# Minibinder design against methionyl-tRNA formyltransferase

The target is methionyl-tRNA formyltransferase.

Target sequence: MKDLRIVFMGTPDFAVTILKHLVDHNYNIVGVITAADKPAGRGRKLNESAVKKYALSENLKVLQPTNLKDESFLNELNSLEVDLQIVVAFRMLPKSVWQLPKFGTFNLHASLLPEYRGAAPIHWAIINGESKTGVTTFFIDEKIDTGEIILQEEINITEDETVGTLHDKLMYLGADLVAKTVNAISEGDIKTKKQPDLEEKQAPKLFPENTRIDWSKSITEIYNQIRGLNPFPAAWTVINNNEEQLKTKLYKVRKVTEEHGFEFGKIISSKNELKVAVNKGFIIIDEIKIAGKKKLDSKSLLNGFVFSENAKML

Starting binder: MIYKSFTDFFEKNEEPIDKLEEAFDKDPELYKKFLKAYKKSDYSFYDYFFDFFYFFLNFYDLYVKK

All structures and binding outcomes described here are computed, not measured.

## Round 1: I2V and Y46F

These replacements leave predicted affinity about level, so the starting binder remains the template. V2 loses contact with target V16, while loop residue 46 trades target M92 for F14, L108, H109 and A110.

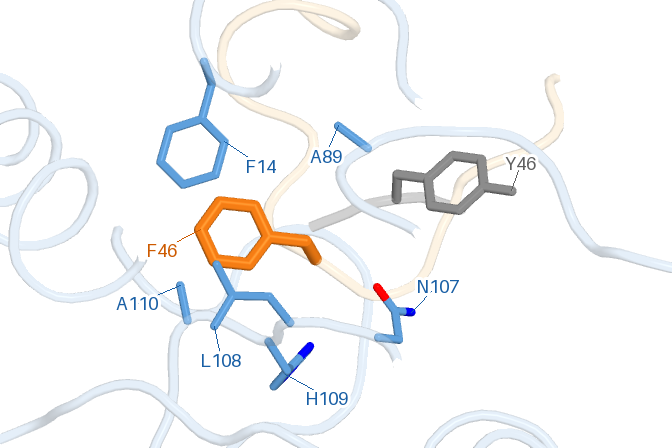
Y46F near target F14, L108 and H109, with the old binder overlaid on the new pose (old side chain gray, new orange, target residues blue). Dashes in these pictures mark polar contacts in a single prediction; some don't hold up in repeat predictions, and the text doesn't count them.

## Round 2: F9H and F50L

Predicted affinity changes little, and the template stays. Position 9 only grazes target D13 either way. L50 gives up the ring's packing against target D13, F14 and H167, at no evident net cost.

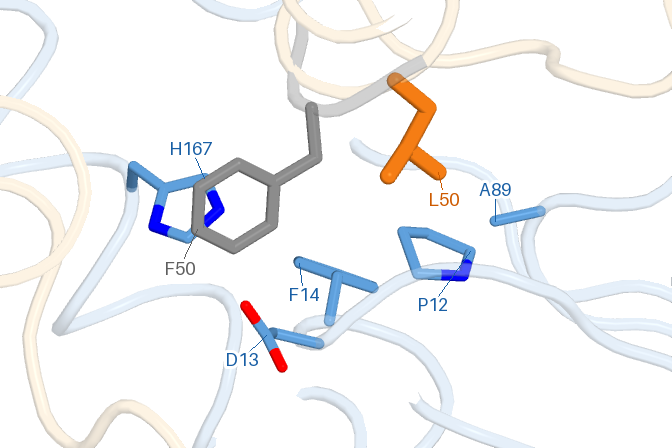
F50L beside target D13, F14 and H167.

## Round 3: I2T, Y46L and F53Q

The variant is a comparable predicted binder and is not kept. In a shifted pose, T2 only brushes target V16, L46 meets target A89 instead of M92, and Q53 leaves target F232.

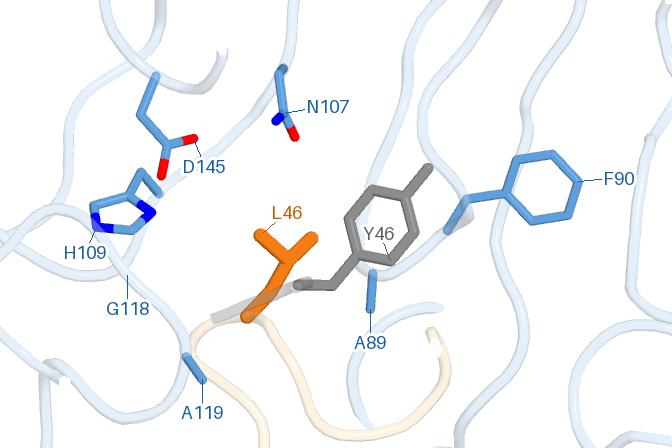
Y46L near target A89, N107 and H109.

## Round 4: F10L, F56V and L57F

Predicted affinity falls, and the template stands. L10 still rests on target P231 and F232, V56 loses F232, and position 57 has no steady contact either way. The pose shifts, and binder F50, F52 and Y54 also lose packing. Smaller side chains may cover the nonpolar patch less well.

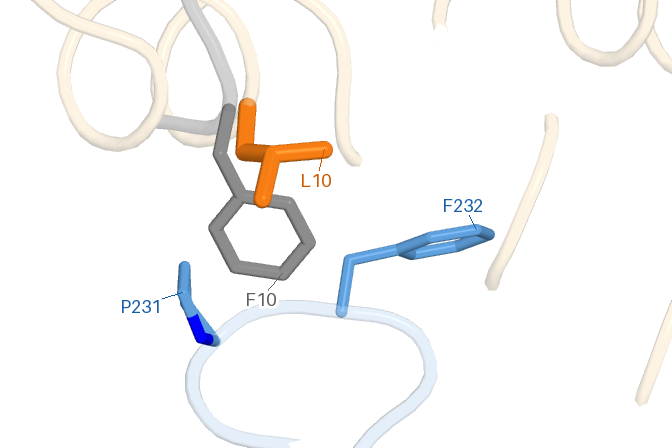
F10L against target P231 and F232.

## Round 5: D25E and Y46F

With predicted affinity essentially unchanged, neither replacement is retained. E25 just reaches target K247. F46 again nestles among target F14, L108, H109 and A110, now adding L170 and M171, yet this broader nonpolar contact brings no net gain.

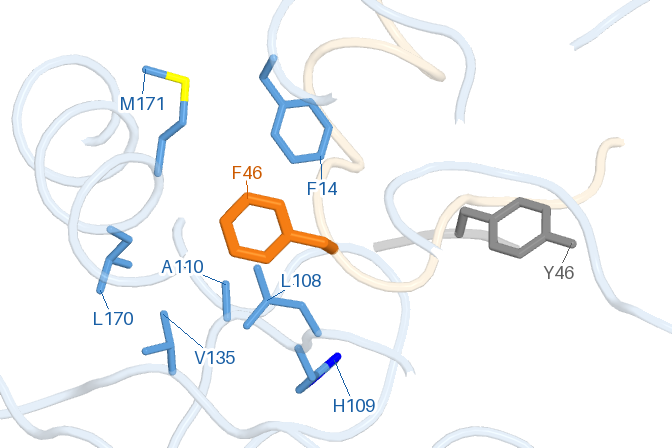
Y46F near target F14, L170 and M171, with the old binder overlaid on the new pose.

## Round 6: T7N and D47S

Predicted affinity rises, and this variant becomes the template. Binder D47 lay against target H109, close to the like charge of target D145. Neutral S47 removes that pairing and hydrogen-bonds to H109, a plausible source of the gain. N7 adds only glancing contact with target G164, T165 and P231, though its share cannot be separated.

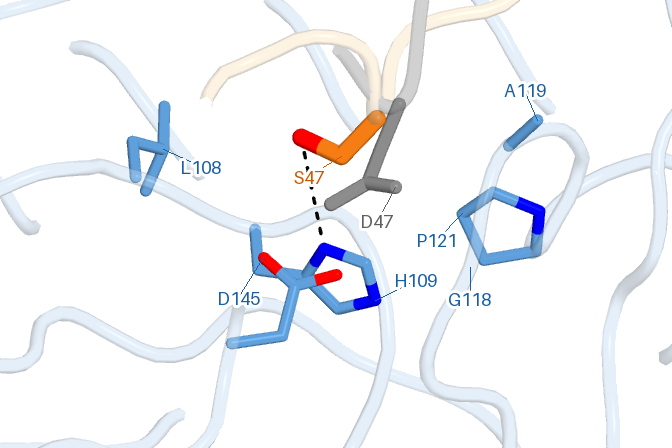
D47S near target H109 and D145.

## Round 7: E14L, D18Q and S44E

The result is neither a better nor a poorer predicted binder, and is set aside. L14 packs against target K295, Q18 turns a salt bridge with target K289 into simple packing, and residue 44 moves from target I144 to R91. The bridge appears dispensable in this combination.

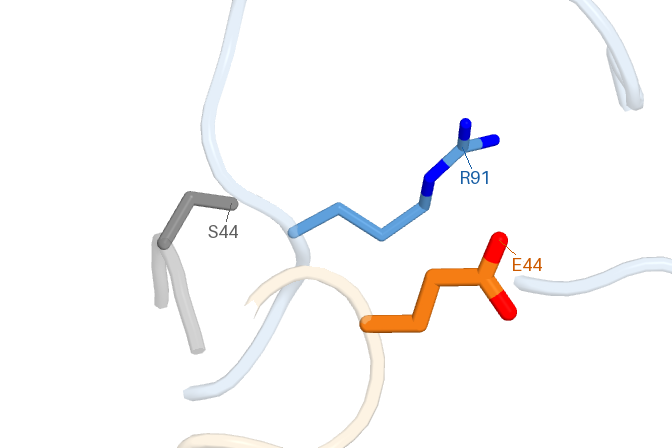
S44E beside target R91, with the old binder overlaid on the new pose.

## Round 8: F6L and D18K

Predicted affinity falls sharply, so both replacements are discarded. L6 keeps its contacts with target H167, D168 and P231, while K18 loses the salt bridge to target K289. Since Q18 was tolerated, bridge loss alone is an unlikely cause. A positive charge near K289, the missing ring at position 6, or both may be responsible.

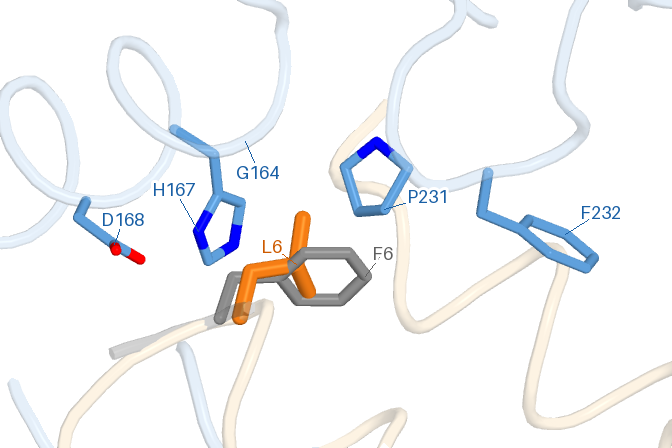
F6L among target G164, H167, D168 and P231.

## Round 9: S41Y and Y54F

Predicted affinity holds roughly steady, as does the template. Y41 hydrogen-bonds to target K205 through its backbone, where serine used its side chain. F54 sits more loosely against target P12.

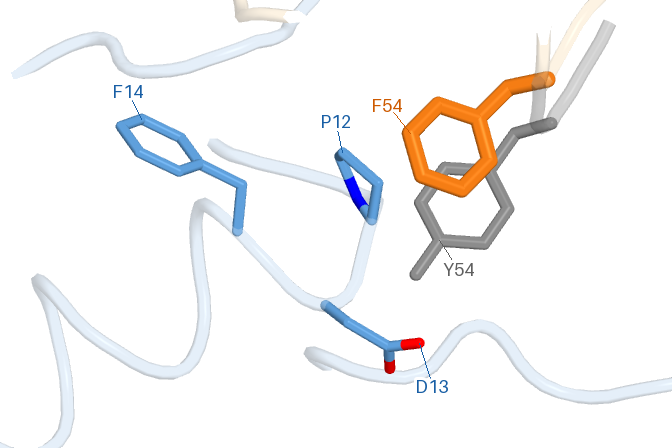
Y54F near target P12, D13 and F14.

## Round 10: F45A and Y48G

The pair gives a better predicted binder and is carried forward. Binder F45 had packed against target F90, and Y48 against target F14, V88, A89 and L108; their small successors only skim the surface. Binder S47, however, gains a backbone-to-backbone hydrogen bond with target A110. Less bulk and a flexible glycine may let the loop settle more favorably.

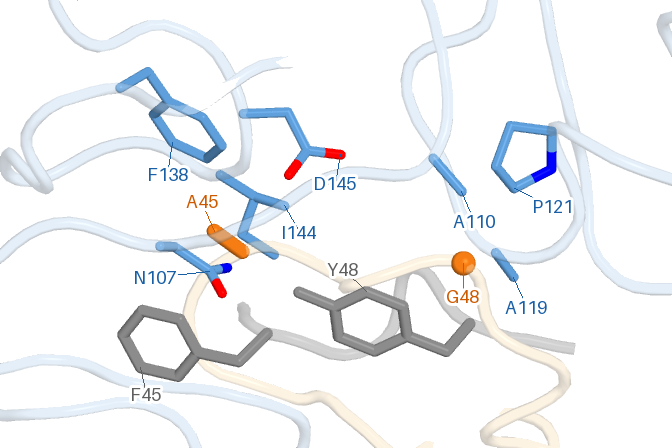
Y48G and F45A near target A110, A119, I144 and D145.

## Round 11: E21D, K39A and F52G

Predicted affinity is about the same, and the template is retained. D21 preserves the salt bridge to target K249, and A39 still engages target K205 and F207. G52 abandons target H123, L206 and P233 and only grazes F232, while binder I17 and D18 also lose contacts. The contacts do not explain this tolerance.

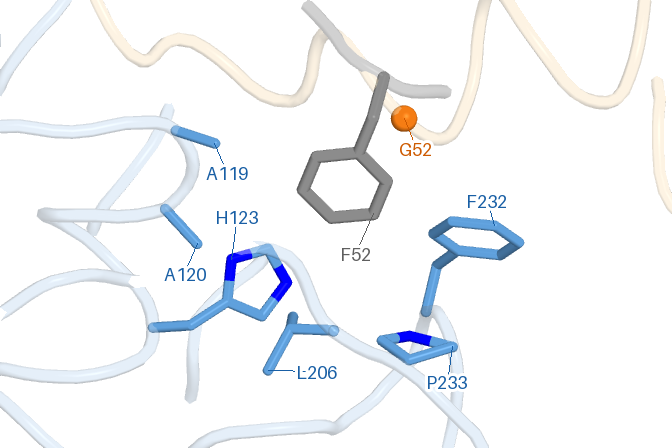
F52G near target H123, L206, F232 and P233.

## Round 12: Y43A, N58D and D61N

Predicted affinity rises, making this the new template. Position 58, in the third helix, previously had no steady partner and now forms a salt bridge with target K38. Position 43 stays out of steady contact, and N61 keeps its contacts with target A40 and G41. Binder L62 exchanges packing on target P39 for a backbone hydrogen bond to R44. The new charge pair is a likely contributor, though it is not tested alone.

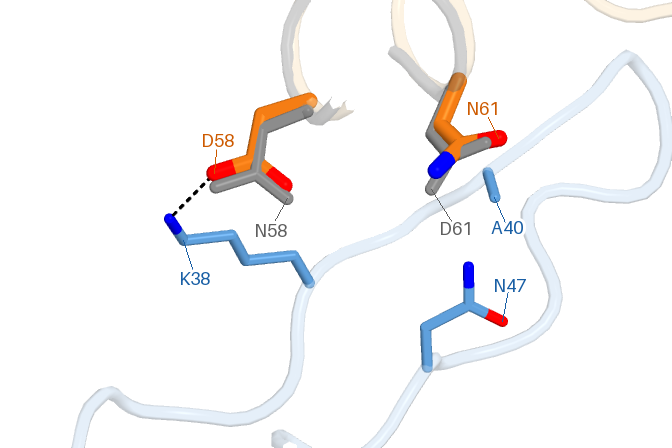
D61N and N58D near target K38, A40 and N47.

## Round 13: F10M and I17E

This variant is a far poorer predicted binder and is dropped. M10 still touches target P231 and F232, and E17 stays on F232 while gaining a salt bridge to target K249. Elsewhere, binder E14, L35 and S47 lose contacts. A charge against the nonpolar patch, or losing the ring at position 10, may outweigh the new bridge.

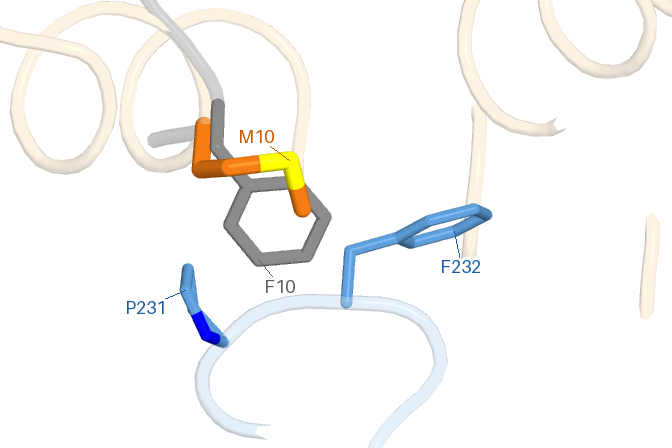
F10M against target P231 and F232.

## Round 14: S5K and S47K

Predicted affinity falls steeply, leaving the template in place. Position 5 remains marginal to target D168. K47 forms a salt bridge with target D145 but forfeits serine's packing on target F14 and A89 and its backbone hydrogen bonds to H109 and A110. Binder Y3 and F50 lose some packing too. The long side chain probably unseats the loop despite its complementary charge.

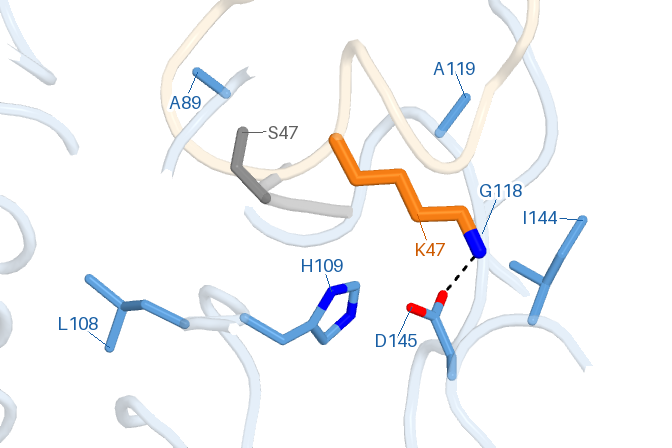
S47K near target A89, H109 and D145.

## Round 15: Y38L and K65G

A poorer predicted binder results, and it is not kept. L38, in the second helix, still contacts target K205 and F207 but has no hydroxyl to bond with the backbone of target L206. G65 loosens contact with target G41, and binder Y3, F9 and L35 lose packing. Either replacement could account for the decline.

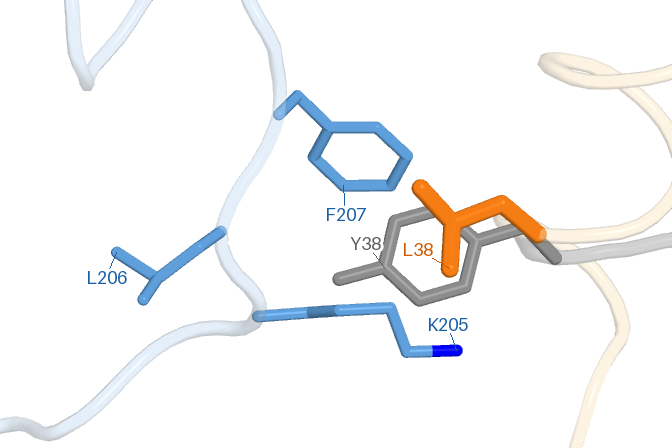
Y38L beside target K205, L206 and F207.

## Round 16: K40R and L62T

Predicted affinity hardly moves, and the template is unchanged. R40, like lysine, only brushes target K205. T62 keeps the hydrogen bond to target R44, which uses the binder's backbone and so needs no particular side chain.

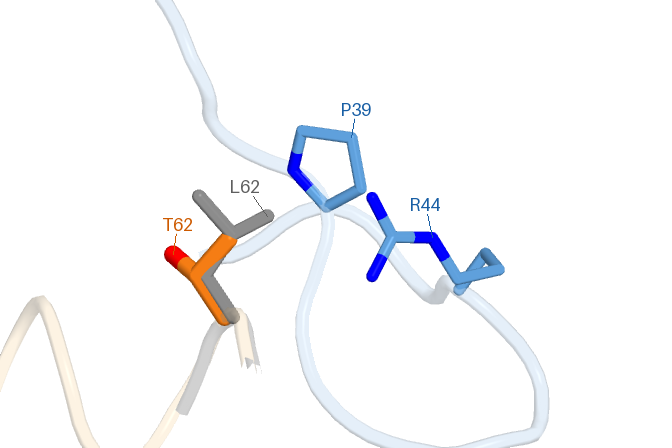
L62T near target P39 and R44.

## Round 17: S47G and F50N

Predicted affinity falls, and the variant is rejected. G47 keeps the backbone bond to target A110 but loses the one to H109, along with packing on target F14 and A89. Polar N50 gives up the ring's packing against target I122, H123, V163 and H167. Both losses may matter, although L50 was tolerated in an earlier template.

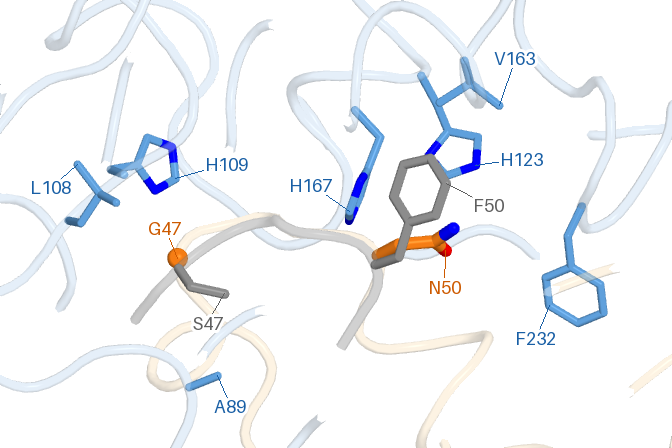
S47G and F50N near target A89, H109, H123 and H167.

## Final design

The best design is the template from round 12, carrying T7N, Y43A, F45A, D47S, Y48G, N58D and D61N. It is a far better predicted binder than the start, and its interface is modelled with confidence.

Final sequence: MIYKSFNDFFEKNEEPIDKLEEAFDKDPELYKKFLKAYKKSDASAYSGFFDFFYFFLDFYNLYVKK

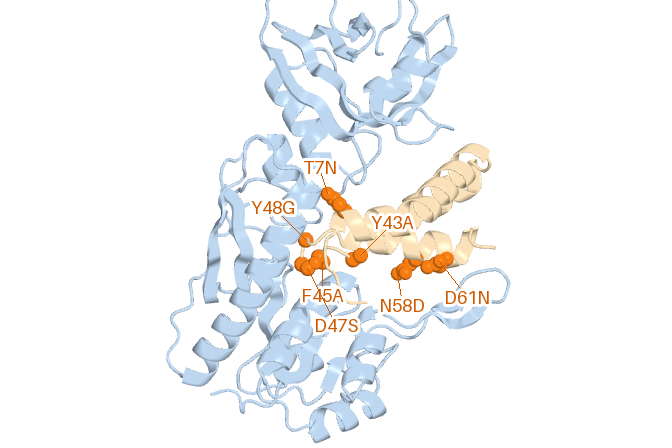
The final complex, with the target pale blue, the binder pale orange and side chains that differ from the start as orange spheres.

## What the predictions favor

Because replacements were made in groups, preferences at single positions are inferences. In the binder loop, the predictions favor small residues at 45 and 48 and serine at 47, whose backbone bonds to target H109 and A110. Variants with aspartate, lysine or glycine at 47 fare worse. Alongside, binder F49 and F50 supply nonpolar packing around target I122 and H167.

The patch at target P231 and F232 appears to want aromatic F6 and F10 and nonpolar I17 from the binder, whereas the rings at 52 and 53 seem more dispensable. Binder Y38 suits target K205 to F207, combining packing with a hydrogen bond.

Acidic binder residues complement the target's lysines: D58 pairs with K38, E14 with K295, D18 with K289 and E21 with K249. The predictions argue against lysine at 18, and against gaining a salt bridge at the price of putting charge on the nonpolar patch or breaking the loop's backbone bonds.